Side-chain requirements of a minibinder against a deazaflavin-dependent oxidoreductase

The surface covered by the binder combines a helix bearing arginines and small hydrophobic residues, a largely nonpolar patch of β-sheet with an accessible strand edge, and a loop that presents a tyrosine. It belongs to a bacterial deazaflavin-dependent oxidoreductase of the nitroreductase family. All structures and binding outcomes described here are predictions, with no affinity measurements to support them.

The target sequence is: MAFPGWLARFNRRAIGLVARRFAGRLPPLAIVVHRGRRTGVEYATPVMAFATTDGYAIALTYGPDADWVQNVLVAGGCGLIRGGRWSETADARLVGVATAIGLLPPIVRPMTRANGVREVQVVDRAAGRPSGGERSSGDH

The starting binder, 73 residues long, is: QFLSERERKIERIYDKGVFFFLLALANGAGDFSFPVDDDDDDEDEKRFRRYAEQNRGGFFFFFRFFLVILLSQ

Folding the sequences together gives this model.
């Protein structure tokens, strides 16, 4: 069935304002910002990212070969927008689901297994530092 | 001034991301990526339609997953 046209025709900004009002009360919707390995273009990918002690865990429903996953691995991290707020992440790695399952909330674990997720993308929060010298904010 | 522009960019990316998340739920797809600096929303919707046709099957996971987490709040 085609997506309802009224949603596509309504102002995207209005939809986003409503969604931000619910972000702190809704599931862990996050936007991964990552750079294409070949193009250098920044992309945004909506995912469900679950908070962990040290950062975030993302169950890979479409497996580790997805372009956004590989972009994050090569860069060693990504920007992550959760609840409308930007966070930098680091130390990106793939962890097998058997090892990583405890990073996910208990209610999520049966669904993760039932959907055949084999790997989890794990990232750590950057320790309040900007990502290296690649942030070109000017000469000061 | 620079923080205000950065915050506006983050807001725009987030709003667009939420929009495509909702489209993904409605069309049984997930993991769709859109360019951050692209203001051509019509072209991005065309990319989404092609992507959704190739990646059907994620709908039940995202829909059920979303509902269970939402209801557990």
């Amino acid at each position: 069935m085609a997506f309802p046209g009224w949603l596509a025709r309504f102002n995207r900004r209005a939809i986003g304002l409503v969604a931000r009002r619910f972000a702190g009360r809704l599931p862990p919707l996050a936007i991964v910002v990552h750079r294409g390995r070949r193009t250098g273009v920044e992309y945004a990918t909506p995912v469900m990212a679950f908070a962990t002690t040290d950062g975030y865990a993302i169950a890979l429903t479409y497996g580790p070969d997805a372009d956004w996953v590989q972009n994050v691995l090569v860069a060693g991290g990504c920007g992550l927008i959760r609840g409308g707020r930007w966070s930098e992440t680091a130390d990106a790695r793939l962890v097998g689901v058997a090892t990583a399952i405890g990073l996910l909330p208990p209610i999520v674990r049966p669904m993760t297994r039932a959907n055949g997720v084999r790997e989890v993308q794990v990232v750590d929060r950057a320790a309040g530092r900007p990502s290296g010298g690649e942030r070109s904010s000017g000469d000061h | 001034q620079f923080l205000s522009e950065r915050e506006r960019k983050i807001e725009r990316i987030y709003d667009k991301g939420v929009f495509f998340f909702l489209l993904a739920l409605a069309n049984g797809a997930g993991d769709f990526s859109f360019p951050v600096d692209d203001d051509d929303d019509d072209e991005d919707e065309k990319r989404f339609r092609r992507y959704a046709e190739q990646n059907r099957g994620g709908f039940f996971f995202f829909f059920r997953f979303f509902l269970v987490i939402l209801l557990s709040q």

The binder's first helix lies across the target's helix and sheet. The loop that follows passes target Tyr62 and pairs with the strand edge at target Glu42 and Ala44, and two further helices complete the chain. Each step mutates the parent sequence, meaning the best design obtained up to that point.

The first step, L22F in the first helix, leaves predicted affinity about the same. Binder Leu22 only grazes target Ile15, whereas the phenylalanine reaches target Ile15, Val18, Ala19 and Leu26. However, binder Glu11 and Asp15 lose their salt bridges to target Arg20, which may offset the added packing. The mutation is not retained.

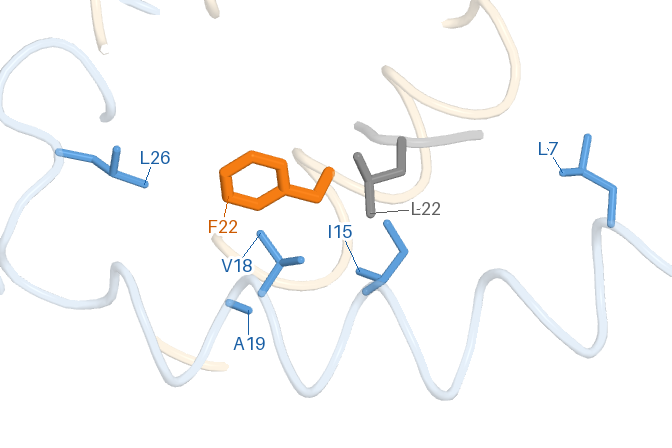
L22F beside target Ile15, Val18, Ala19 and Leu26, with the old side chain in gray, the new one in orange and target residues in blue. Throughout, dashed lines are the polar contacts of just the one model drawn; the discussion ignores those that don't recur across predictions.

With G30A, in the binder's loop, computed binding goes up. The glycine's backbone already forms a hydrogen bond to target Tyr62, and alanine preserves it while also packing against the tyrosine. Elsewhere, binder Val18 gains contact with target Leu29, and binder Asp31 releases target Trp68. The methyl group plausibly helps by adding nonpolar contact and restricting a flexible backbone. This variant becomes the parent sequence.

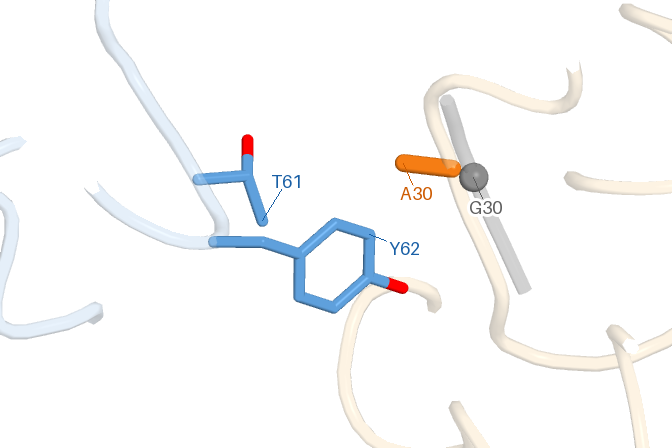
G30A next to target Thr61 and Tyr62.

The next step combines A29D and P35V in the loop with F61Y in the third helix, and predicted affinity falls sharply. Binder Asp29 forms a hydrogen bond to target Tyr62, which the alanine scarcely reached, but the backbone bond from binder Ala30 to that tyrosine disappears. Binder Val35 adds target Val41 to the proline's contact with target Tyr43, and position 61 stays against target Asn115. Disruption around the target's Tyr62 is a possible cause, although this step cannot separate the mutations. All three are discarded.

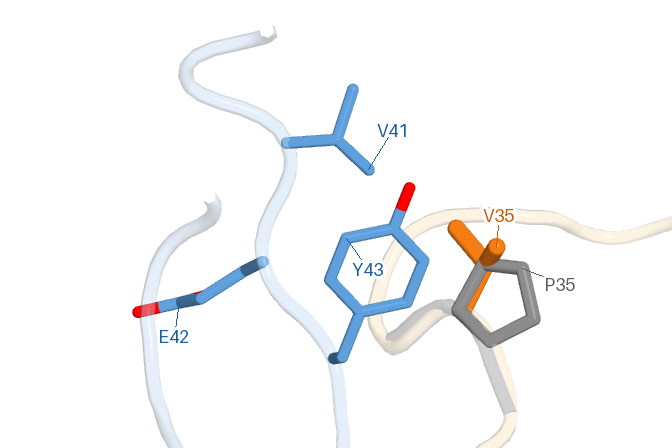
P35V alongside target Val41, Glu42 and Tyr43.

F21V, made alone in the first helix, is predicted to be severely damaging. Binder Phe21 spans target Leu29, Pro46 and Met48, while valine reaches only the first two. The hydrogen bond from binder Ala30 to target Tyr62 is lost again, as is some packing on the target's helix. The large ring therefore appears to fill this hydrophobic patch and to help position the rest of the binder. The parent sequence keeps its phenylalanine.

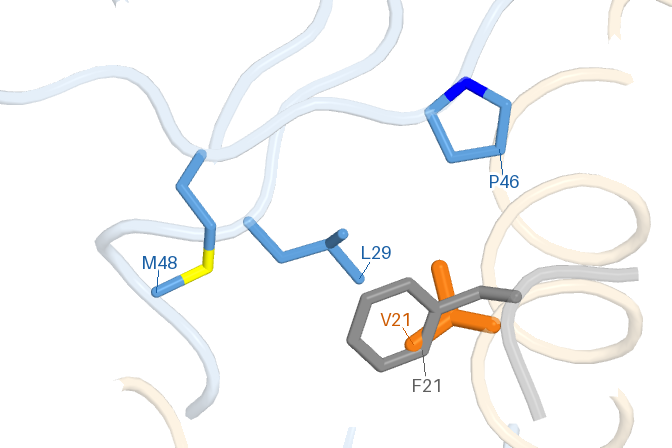
F21V against target Leu29, Pro46 and Met48.

When the loop receives A29S alone, computed binding goes down steeply. The alanine's marginal contact with target Tyr62 gives way to a serine with no stable partner on the target. Binder Ala30 loses its hydrogen bond to that tyrosine, and binder Asn55 no longer packs against it. A residue with little direct contact can thus matter greatly, perhaps because a polar side chain here favors a different loop conformation. Ala29 stays in the binder.

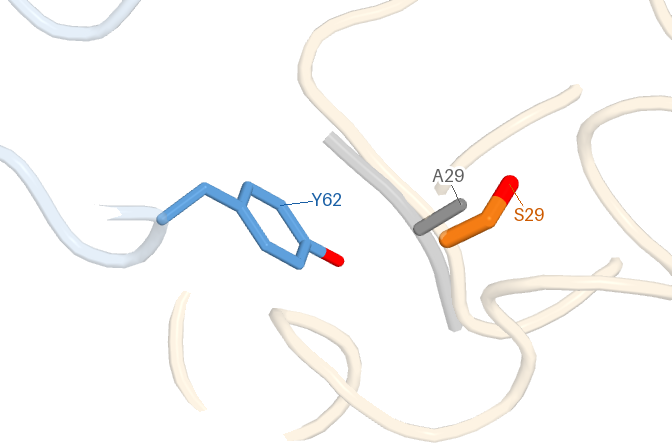
A29S near target Tyr62.

P35M, further along the loop, is predicted to be tolerated. Methionine maintains the proline's packing on target Tyr43 and extends to target Val41, without an evident benefit, so the parent sequence is unchanged. Proline is apparently dispensable here, which casts some doubt on its removal as the source of the earlier triple mutant's decline.

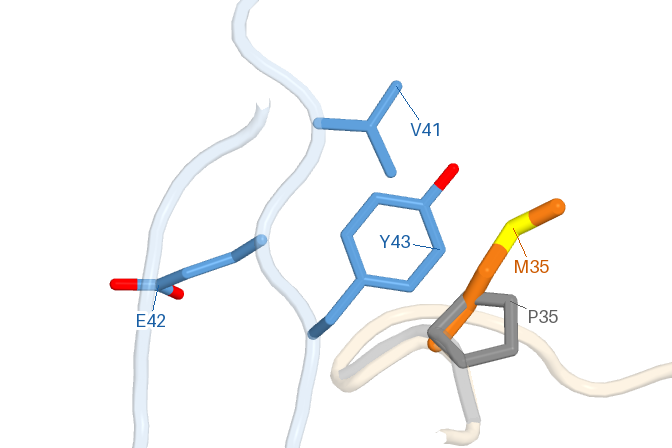
P35M alongside target Val41, Glu42 and Tyr43.

In the third helix, F65L makes no appreciable difference to computed binding. Both side chains rest on target Met48, but leucine contacts target Val108 in place of Met111. Binder Phe61 meanwhile picks up target Met111 and Thr112, suggesting that neighboring hydrophobic residues can share this surface in more than one way. The leucine is not carried forward.

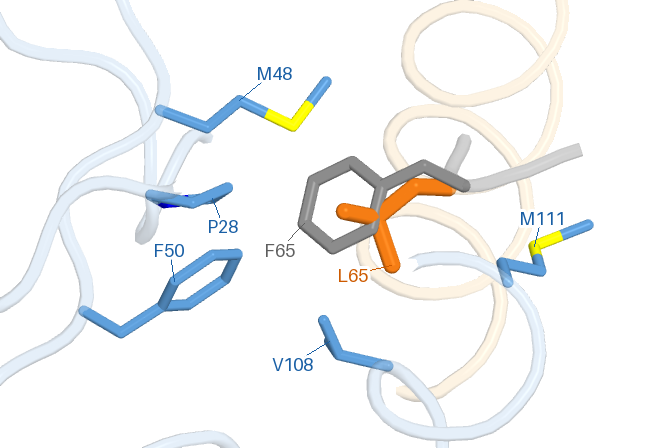
F65L among target Met48, Phe50, Val108 and Met111.

K9R in the first helix, V36A in the loop and D42E in the second helix are introduced together, and predicted affinity rises. Binder Lys9 hardly meets target Glu42, whereas arginine forms a salt bridge with it. Binder Ala36 gives up the valine's packing on target Ala44 but retains the backbone hydrogen bond to target Glu42. The binder's own residue 42 has no persistent target contact in either form, and binder Phe62 loses its contact with target Met48. The new charge pair is the most obvious explanation, though no variant isolates it. All three mutations join G30A in the parent sequence.

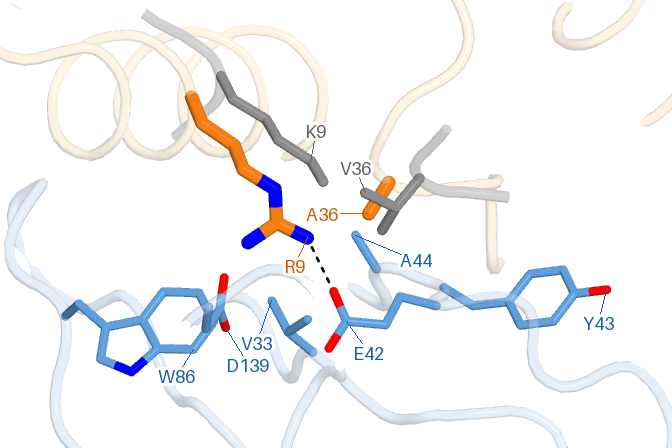
V36A and K9R with target Glu42, Tyr43, Ala44 and Trp86.

Predicted affinity holds level after F62Y in the third helix. In this background, neither phenylalanine nor tyrosine at binder position 62 engages the target consistently, so the added hydroxyl presumably has little to influence. The mutation is set aside.

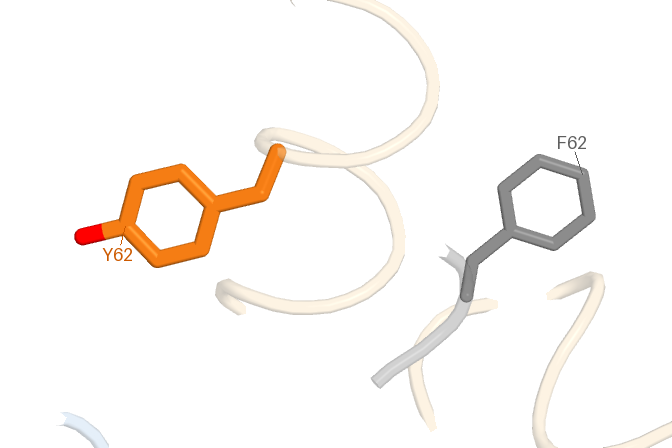
F62Y, with the old binder superimposed on the new pose and no target residue near enough to draw.

A step comprising V18I and F19Q in the first helix and A29L in the loop is predicted to be tolerated. Binder Ile18 covers target Ala19 and Leu29, as valine does. Binder Phe19 lies against target Ala8, Arg12 and Ile15, while glutamine hydrogen-bonds to that arginine and packs on it and on target Gly16. Binder Leu29, like alanine, only brushes target Tyr62, and binder Asn55 loses its contacts there. The hydrogen bond from binder Ala30 survives, unlike with aspartate or serine at position 29, consistent with a preference for a nonpolar residue. With no net gain, the parent sequence stands.

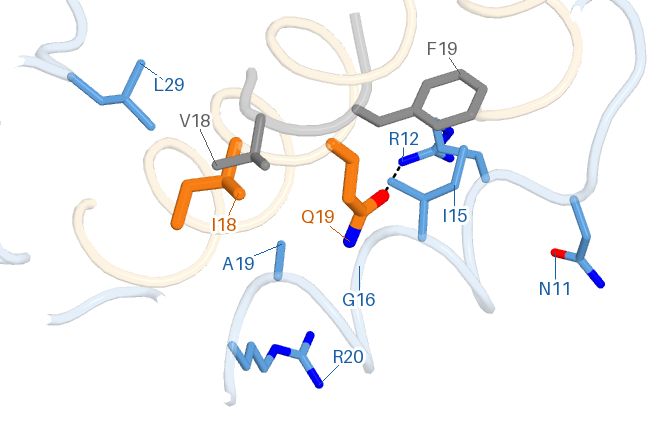
F19Q and V18I facing target Arg12, Ile15, Gly16, Ala19 and Leu29.

Combining F20I and L22V in the first helix with R49Y in the second leaves computed binding essentially unchanged. Binder Ile20 settles onto target Pro46, which the phenylalanine only skims, and binder Phe34 also gains contact with that proline. Valine at position 22 touches target Ile15, as leucine does in the current parent sequence, and position 49 forms no lasting contact either way. These modest changes in packing are not adopted.

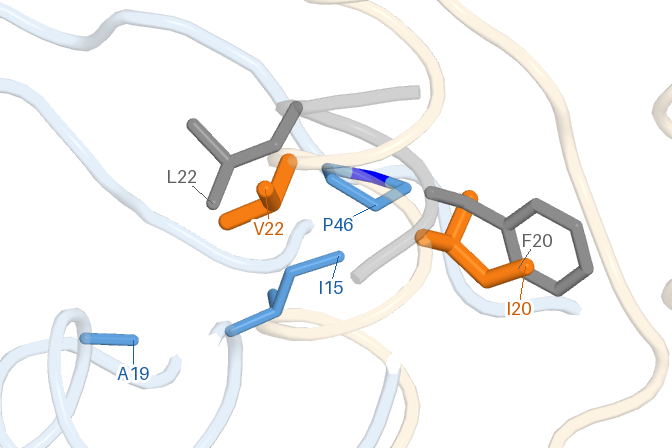
L22V and F20I with target Ile15, Ala19 and Pro46.

L23Q, also in the first helix, is predicted to be neutral. The leucine packs against target Phe3, and the glutamine finds no regular partner, while binder Phe34 again gains target Pro46. The contact near the target's amino terminus seems to contribute little. The parent sequence retains leucine.

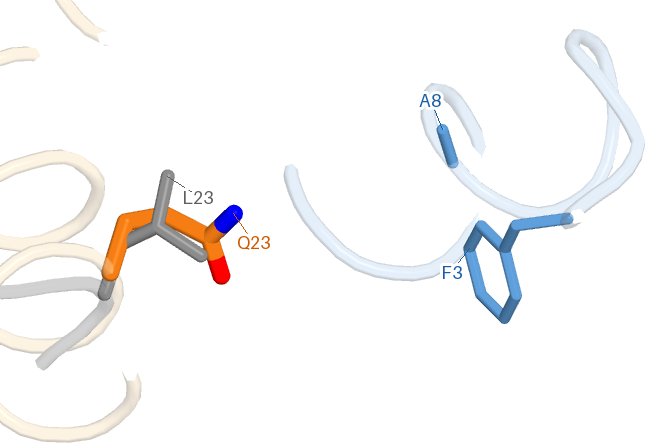
L23Q near target Phe3 and Ala8.

The first helix next receives I13A, D15Y and F21N, and predicted affinity falls drastically. In the parent sequence, Ile13 packs on target Ile81, Asp15 pairs with target Arg20, and Phe21 covers the hydrophobic patch. The variant cannot be placed reliably on the target, so its contacts are unknown. A small polar residue at position 21 is a reasonable suspect given the effect of valine there, but the other mutations may contribute. None is kept.

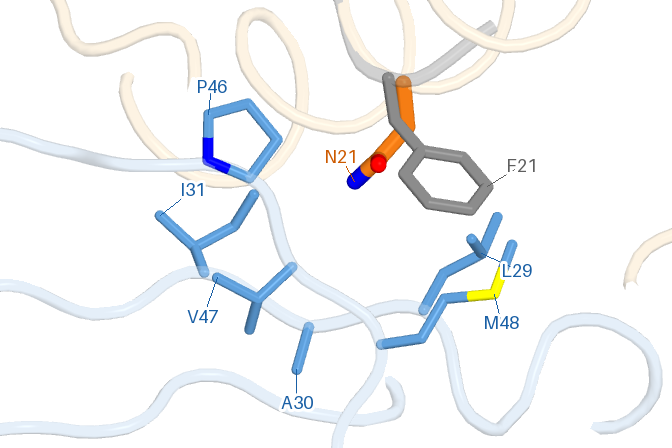
F21N with target Leu29, Ile31, Pro46 and Met48.

With F19Y and N27G in the first helix and V68I in the third, computed binding goes down. Binder Tyr19 keeps the phenylalanine's contacts with target Arg12 and Ile15 and exchanges target Ala8 for Asn11. Binder Ile68 newly reaches target Ile107 and Met111, while position 27 remains without a steady partner. Binder Asn55 detaches from target Tyr62, but that also occurs in a tolerated variant, so the contacts do not readily explain the result. Glycine might weaken the helix, a possibility not tested separately. The parent sequence is retained.

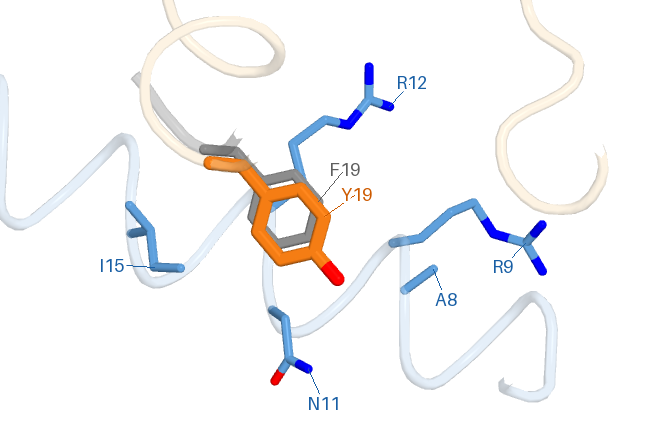
F19Y beside target Ala8, Asn11, Arg12 and Ile15.

I13Y and G17S in the first helix, together with A36S in the loop, are predicted to be highly damaging. No dependable bound arrangement emerges, leaving only the parent's contacts as a guide. Binder Ile13 rests on target Ile81, binder Gly17 lies just within reach of target Ile31 and Pro46, and binder Ala36 pairs with the strand edge. Larger, more polar residues at positions 13 and 17 could hold the helix away from the nonpolar sheet. The variant is dropped.

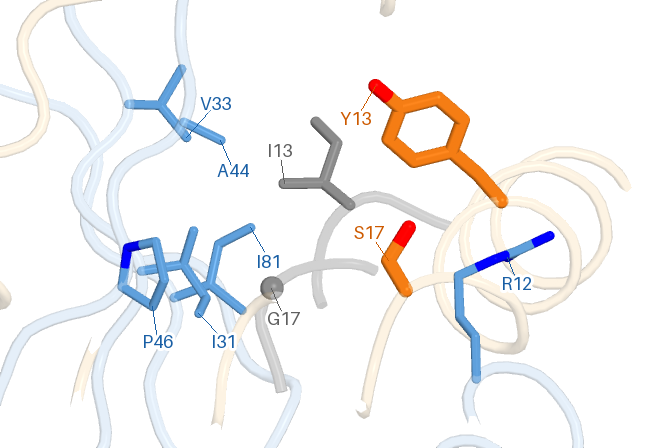
I13Y and G17S, overlaid on the earlier design's pose, with target Ile31, Val33, Pro46 and Ile81.

After I13Y, D15H and K16Y, all in the first helix, predicted affinity falls far below that of the parent sequence, which is kept. The mutations replace the isoleucine on target Ile81, the aspartate paired with target Arg20 and a lysine that lightly touches target Arg12. The new pose is too uncertain to interpret. Crowding at position 13 and loss of negative charge at position 15 are both plausible causes, but neither is isolated.

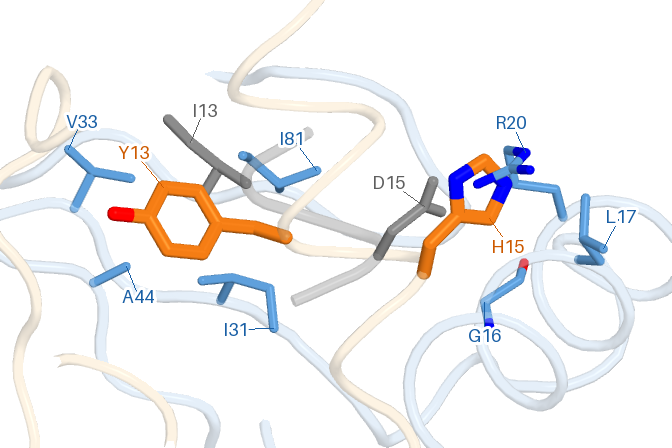
I13Y and D15H, overlaid on the earlier design's pose, with target Arg20, Ile31, Val33 and Ile81.

The best design overall comes from the eighth step and carries K9R, G30A, V36A and D42E. Its computed binding is far better than that of the starting binder, and its interface is predicted with confidence.

Its sequence is: QFLSERERRIERIYDKGVFFFLLALANGAADFSFPADDDDDEEDEKRFRRYAEQNRGGFFFFFRFFLVILLSQ

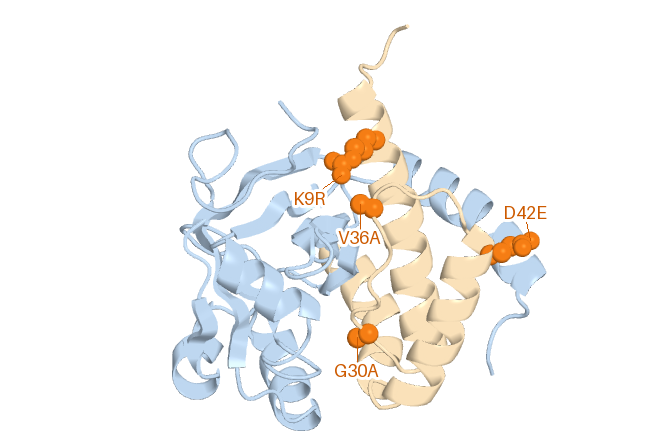
The whole final complex, with the target in pale blue, the binder in pale orange and side chains that differ from the start as orange spheres.

The predictions favor a binder whose interface is carried by the first helix and the following loop. On the helix, they favor a large hydrophobic ring at position 21, over target Leu29, Pro46 and Met48. With less certainty, because the evidence comes from combined mutations, they favor arginine at 9 for target Glu42, isoleucine at 13 for target Ile81, aspartate at 15 for target Arg20 and glycine at 17 facing the sheet. In the loop, they favor alanine at 30 against target Tyr62, a nonpolar residue at 29, and backbone pairing of positions 34 and 36 with the strand edge.

Binder positions 18, 20, 22, 23, 35, 62 and 65 each accept a substitution with little predicted effect, and extra packing alone does not reliably raise computed binding. The changes the predictions disfavor are shrinking binder Phe21, placing serine or aspartate at position 29, altering position 13 together with its helical neighbors, and disturbing the backbone hydrogen bond between binder Ala30 and target Tyr62.